Designing a minibinder against bacterial chorismate mutase

The target was a bacterial chorismate mutase, the enzyme that converts chorismate to prephenate in aromatic amino acid synthesis. The site lay mostly along a helical stretch with a mix of aromatic, small and charged side chains, and the starting design was an 82-residue helical minibinder.

Target sequence: MAATSIDPVIKHYREQISENDLKILEALNKRVKLVKSLKDYKEAQGLSFYDAAQEDWVVTYLCRANRGPLSNEGLREIYSSILQVVKREAVALGEQSEQ

Starting binder: GSSRRISRAEMLSFKDAALELVRKYAASESPSTIRRSLRLVARVVDRIYAEAGGDAKKFLRLMYNPGETVANIIRAVRAALQ

In silico complex, binder last:
Amino acid sequence: MAATSIDPVIKHYREQISENDLKILEALNKRVKLVKSLKDYKEAQGLSFYDAAQEDWVVTYLCRANRGPLSNEGLREIYSSILQVVKREAVALGEQSEQ
Amino acid sequence: GSSRRISRAEMLSFKDAALELVRKYAASESPSTIRRSLRLVARVVDRIYAEAGGDAKKFLRLMYNPGETVANIIRAVRAALQ
Repeated sequence: MAATSIDPVIKHYREQISENDLKILEALNKRVKLVKSLKDYKEAQGLSFYDAAQEDWVVTYLCRANRGPLSNEGLREIYSSILQVVKREAVALGEQSEQ
Repeated sequence: GSSRRISRAEMLSFKDAALELVRKYAASESPSTIRRSLRLVARVVDRIYAEAGGDAKKFLRLMYNPGETVANIIRAVRAALQ
């Protein structure tokens, strides 16, 4: 049975997970665009784009808002990576438009 | 679910987190800057709590505002005290 076809319950959950993965992807790309726009605006205003306290607040805020089941430890790990990667990508986009 | 209410205990949890962040990022500032920054952050959280009127979604949205973050408050206080 399982060797020749996917269990319908398993298929159902895999489909839901894949739909959610596409939403996560869309949100990450939107975050890159928004951070790039913020970076451009802050730099036009003569402000530093990088703000360690603001990044710390984002993680702290999300952990306090978190109602699970994702643990705060897991959330910190994921969001620290998101903040680092998105910041790097927003910088790279700025460098591309200057060339 | 339904519209979730924000309790005073939850608000105080967010306030305590914000005040802890002030102490972390203002640790090398003058005592006047530290005290005023703590006071301002506490007032900002109280204002947001009152404005939210018990609505958790609105409270959370207002608390995320980058323009009134701990970092911005410390910078503004330091600048005002120069």

All the structures and effects described here came from computation, with no check at the bench.

At the start, the binder's first helix ran along target A52, A53, D56, W57, Y61, R64 and A65, while its third helix met target Q54, W57, V58 and Y61. Each mutant was made from, and compared with, the best design up to that point, called the reference.

1. R75L replaced an arginine in the binder's third helix that had no steady contact with the target. Predicted affinity stayed about the same. The leucine made no lasting contact either, so the position probably lay outside the interface, although binder F14 picked up packing against target W57. The swap was not kept.

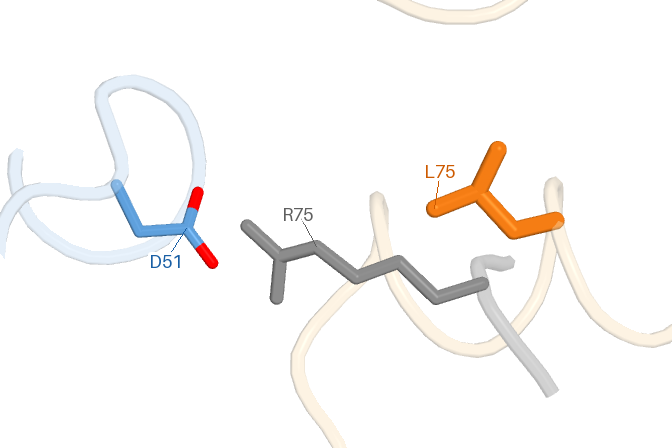
Binder swap R75L with target D51, showing the old side chain in gray, the new one in orange and the target residue in blue. Here and below, any dashes link polar atoms that lie close in one sampled model; a bond that most other predictions lack is treated as absent in the text.

2. L60Y and M63Y changed two third-helix residues that both rested against target Y61. L60 also had a backbone hydrogen bond to Y61, while M63 had one to target W57 and lay against it. Predicted affinity decreased sharply, and the binder could no longer be placed with confidence. Two rigid rings may have crowded a snug patch, but neither could be blamed alone.

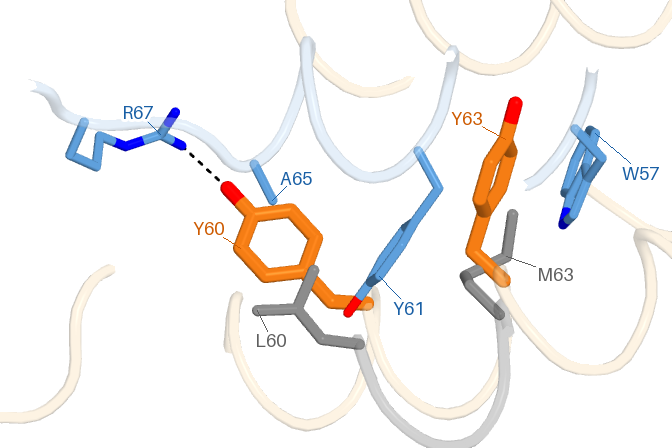
Binder swaps L60Y and M63Y with target W57, Y61, A65 and R67.

3. L21M and T33V came together. In the binder's first helix, L21 touched target D56 and W57, while T33 in the second had no stable target contact. Predicted affinity increased, and this mutant became the reference. M21 kept both contacts and also reached target A53, whereas V33 stayed off the target. The longer, more flexible methionine was a plausible cause, though the two swaps were not separated.

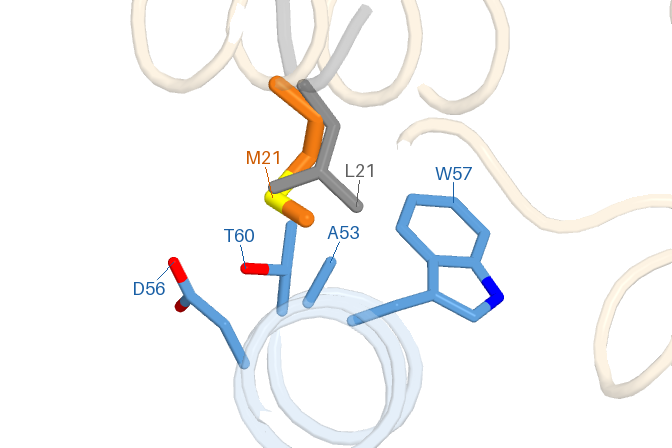
Binder swap L21M with target A53, D56, W57 and T60.

4. Y25V replaced a first-helix tyrosine that lay against target A53 and D56 and hydrogen-bonded to D56. The result was a decrease in predicted affinity. Valine only grazed A53, and binder S13 lost a backbone hydrogen bond to target R64. The position probably needed tyrosine's reach, its hydroxyl, or both.

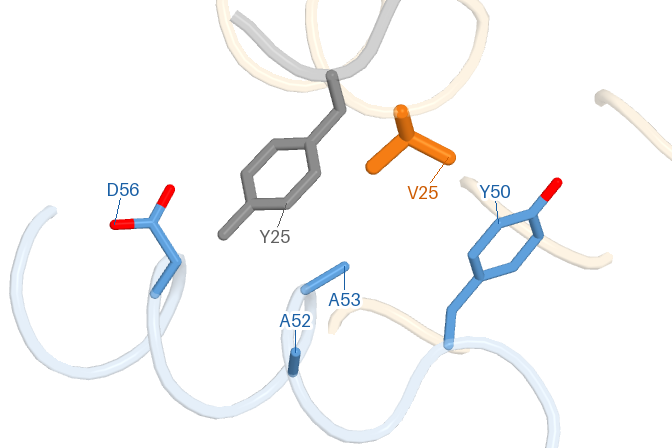
Binder swap Y25V with target Y50, A52, A53 and D56.

5. Y64L put leucine in place of a third-helix tyrosine that sat against target V58 and Y61. Predicted affinity decreased. No reliable bound arrangement emerged, so the new contacts could not be read, but hydrophobic character alone appeared insufficient here.

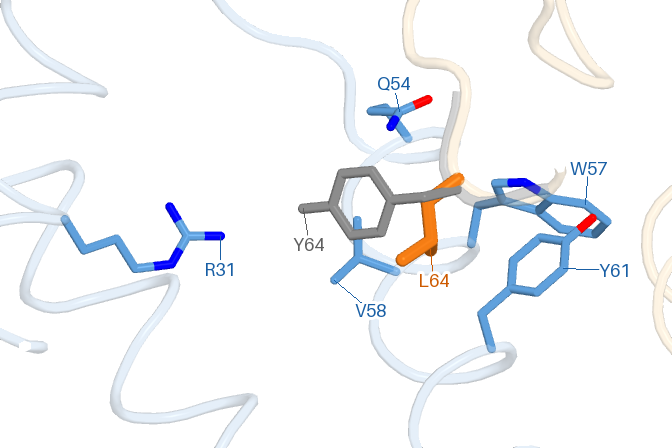
Binder swap Y64L with target R31, Q54, W57, V58 and Y61.

6. K24R changed the first-helix lysine that formed a salt bridge with target D56. There was little change in predicted affinity, and the reference kept its lysine. Arginine made the same bridge, suggesting that either positive side chain could partner the aspartate.

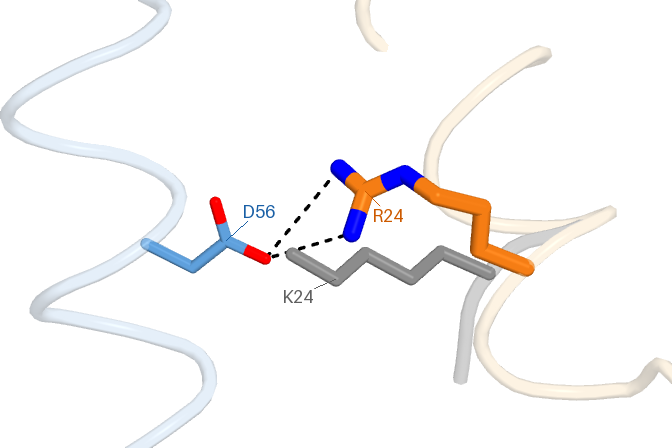
Binder swap K24R with target D56.

7. Y64H returned to the binder tyrosine touching target V58 and Y61. Predicted affinity went down. Histidine made a backbone hydrogen bond to target W57 but lost both packing contacts. Its smaller, more polar ring likely covered this hydrophobic patch less well.

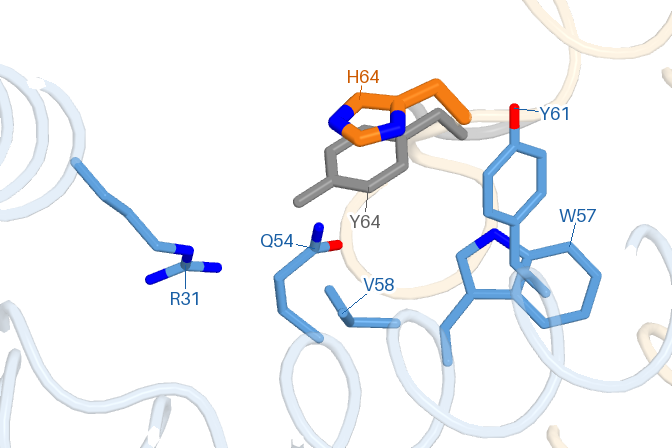
Binder swap Y64H with target R31, Q54, W57, V58 and Y61.

8. R4F replaced an arginine in a loop near the binder's N-terminus, where it leaned on target R67 with the two positive charges close together. This decreased predicted affinity. Phenylalanine found no steady partner on the target. The arginine's packing may have been worth more than the repulsion cost, particularly if water screened the charges.

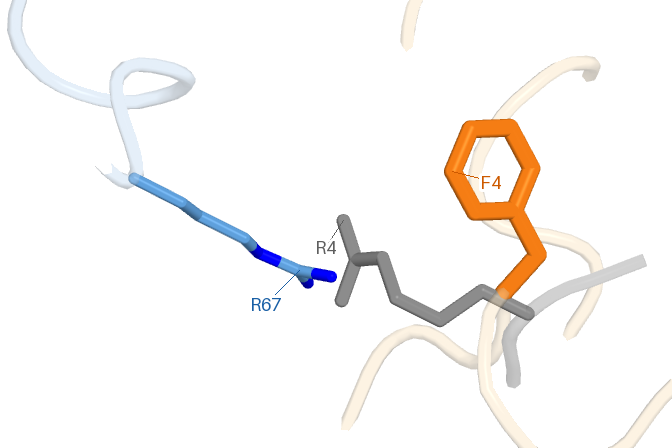
Binder swap R4F with target R67.

9. F14W enlarged a first-helix aromatic that contacted target Y61, R64 and A65. An increase in predicted affinity made this the new reference. Tryptophan touched target W57, Y61 and R64, and its broader ring probably helped by spanning both target aromatics. The surroundings shifted too: binder A17 reached target W57, binder Y25 reached target A52, and binder T69 hydrogen-bonded to target D51. Meanwhile, binder L60 and M63 stopped packing against target Y61.

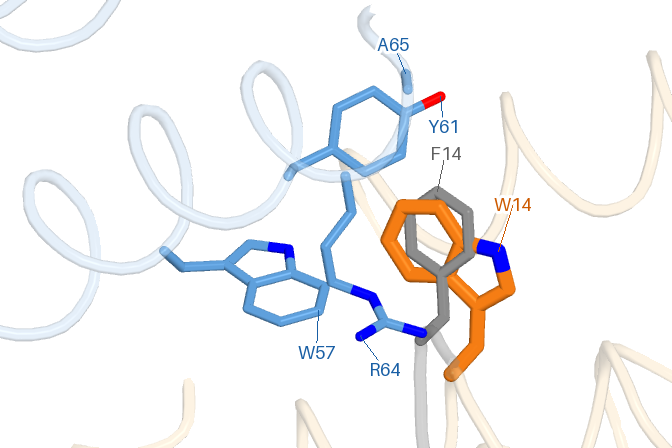
Binder swap F14W with target W57, Y61, R64 and A65.

10. W14F and M21L restored two original first-helix residues. In the reference, W14 touched target W57, Y61 and R64, and M21 touched target D56 and W57. Predicted affinity decreased. Phenylalanine traded W57 for target A65, while leucine had the same partners as methionine. Binder A17 lost its hold on W57, although binder L60 and M63 regained their packing with Y61. This fitted the earlier benefit of tryptophan, but left methionine's own contribution unresolved.

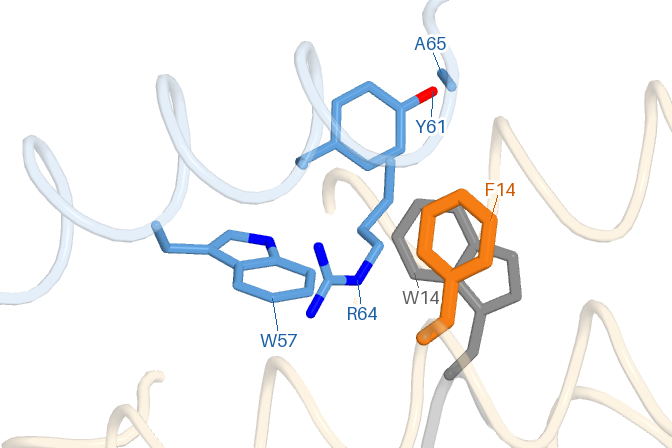
Binder swap W14F with target W57, Y61, R64 and A65.

11. K24E reversed the charge of the binder lysine paired with target D56. A large decrease in predicted affinity followed. Glutamate made no lasting target contact, and binder T69 lost its contacts with target D51 and Q54. New contacts from binder Y25 to target A52, and from binder Y64 and P66 to target W57, did not compensate. Since arginine had been tolerated, the likely cause was replacing an attraction to D56 with a repulsion.

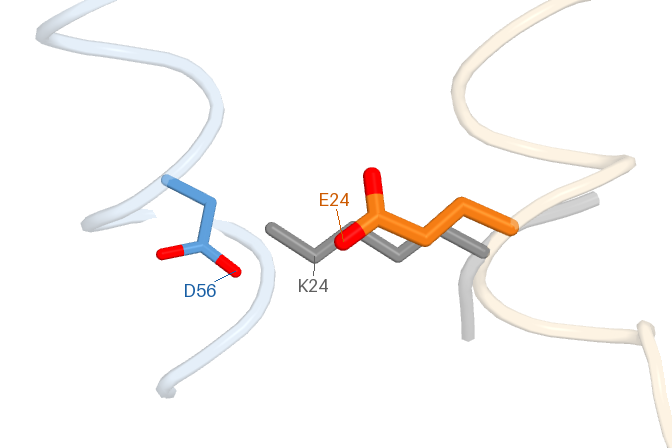
Binder swap K24E with target D56.

12. Y64S exchanged the binder tyrosine lying on target V58 and Y61 for a small polar residue. Predicted affinity decreased here as well. Serine still touched Y61 but no longer reached V58. Taken with leucine and histidine, this suggested that the patch called for a large aromatic side chain.

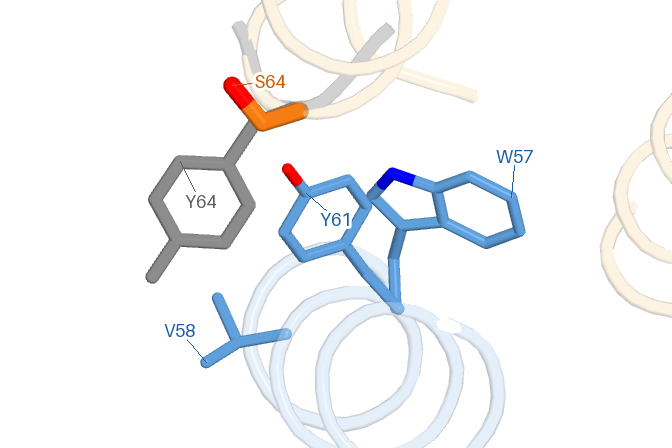
Binder swap Y64S with target W57, V58 and Y61.

13. R43E and A71M changed a second-helix arginine without stable target contacts and a third-helix alanine that just brushed target D51 and A53. Predicted affinity was essentially unchanged, so neither was carried forward. E43 stayed off the target, while M71 settled against A53, as did binder M21. Binder Y64 and N65 gained hydrogen bonds to target W57 and Q54 respectively, but binder T69 lost D51 and Q54. The gains and losses may have cancelled.

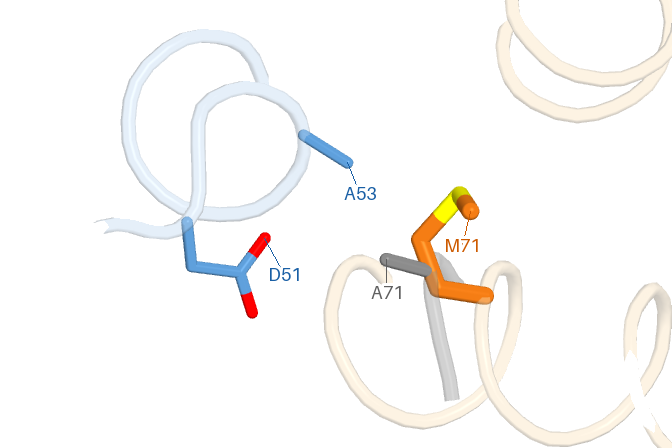
Binder swap A71M with target D51 and A53.

14. M63R put a charge in place of the third-helix methionine that packed against target W57 and shared a backbone hydrogen bond with it. Predicted affinity fell steeply, and the model gave no trustworthy placement for the binder. A likely explanation was the cost of taking a charged group out of water into a largely nonpolar part of the interface.

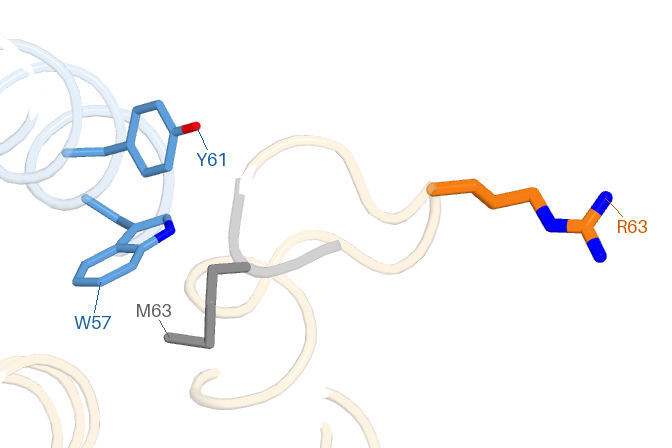
Binder swap M63R, laid onto the earlier design's pose, with target W57 and Y61.

15. L60A shortened a third-helix leucine whose only steady target contact by then was a backbone hydrogen bond to target Y61. The decrease in predicted affinity was large. Alanine kept that bond, and binder M21 and Y25 even gained contacts with target A53 and A52 respectively, so the contacts did not explain the result. Leucine may have supported the binder's own fold or positioned its neighbours.

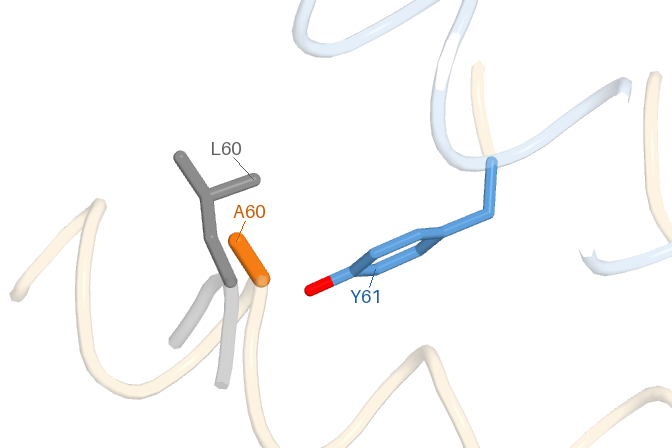
Binder swap L60A with target Y61.

16. P66M replaced a third-helix proline that had no steady contact with the target. Predicted affinity increased, and the mutant became the reference. Methionine packed against target W57. Binder M21 and L60 regained packing with target A53 and Y61 respectively, and binder Y64 gained a backbone hydrogen bond to target Q54, while binder T69 lost target D51 and Q54. Extra nonpolar cover for W57 probably helped, and removing proline may also have freed the local backbone.

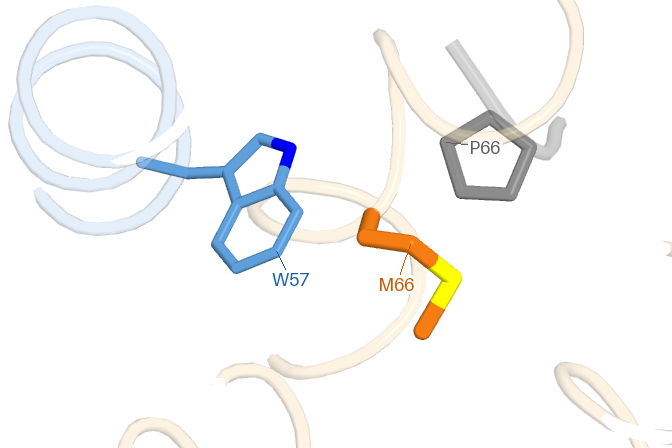
Binder swap P66M with target W57, the old binder laid onto the new pose.

The best design overall was mutant 16, which carried F14W, L21M, T33V and P66M. Its predicted affinity was far above that of the starting binder, and its interface was modelled with confidence.

Final binder: GSSRRISRAEMLSWKDAALEMVRKYAASESPSVIRRSLRLVARVVDRIYAEAGGDAKKFLRLMYNMGETVANIIRAVRAALQ

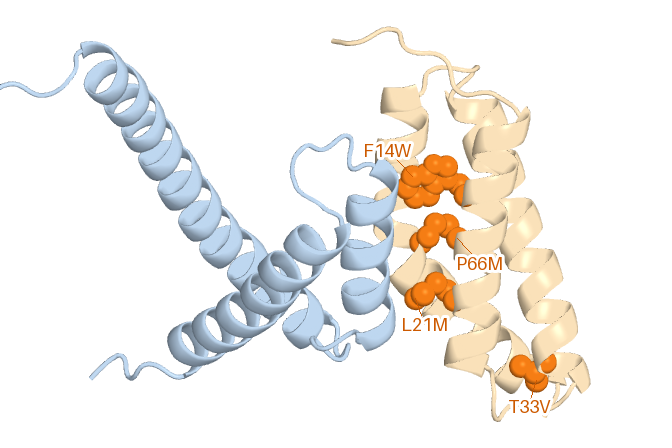
The whole final complex, with the target in pale blue, the binder in pale orange and side chains that differ from the start as orange spheres.

For this target, the predictions favored surrounding its W57 and Y61 with aromatic and nonpolar side chains from two binder helices. On the binder, that meant tryptophan at 14 to span both rings, methionines at 63 and 66 against W57, and tyrosine at 64 over target V58 and Y61. Leucine at 60 mattered more than its contacts suggested. Methionine at 21 also suited the patch, though it was never changed alone.

Around target D56, the predictions favored a positive side chain at binder position 24, either lysine or arginine, and a hydrogen-bonding tyrosine at 25. The final model also had binder S13 hydrogen-bonded to target R64 and binder E68 in a salt bridge with target K42, but neither position was varied.

The swaps to avoid, as predicted, were a negative charge at binder position 24, smaller side chains at 25, 60 or 64, arginine at 63, and tyrosines at 60 and 63 together. Arginine at binder position 4 was favored over phenylalanine despite the like charge beside it, and the mutants at 43, 71 and 75 brought no clear predicted gain.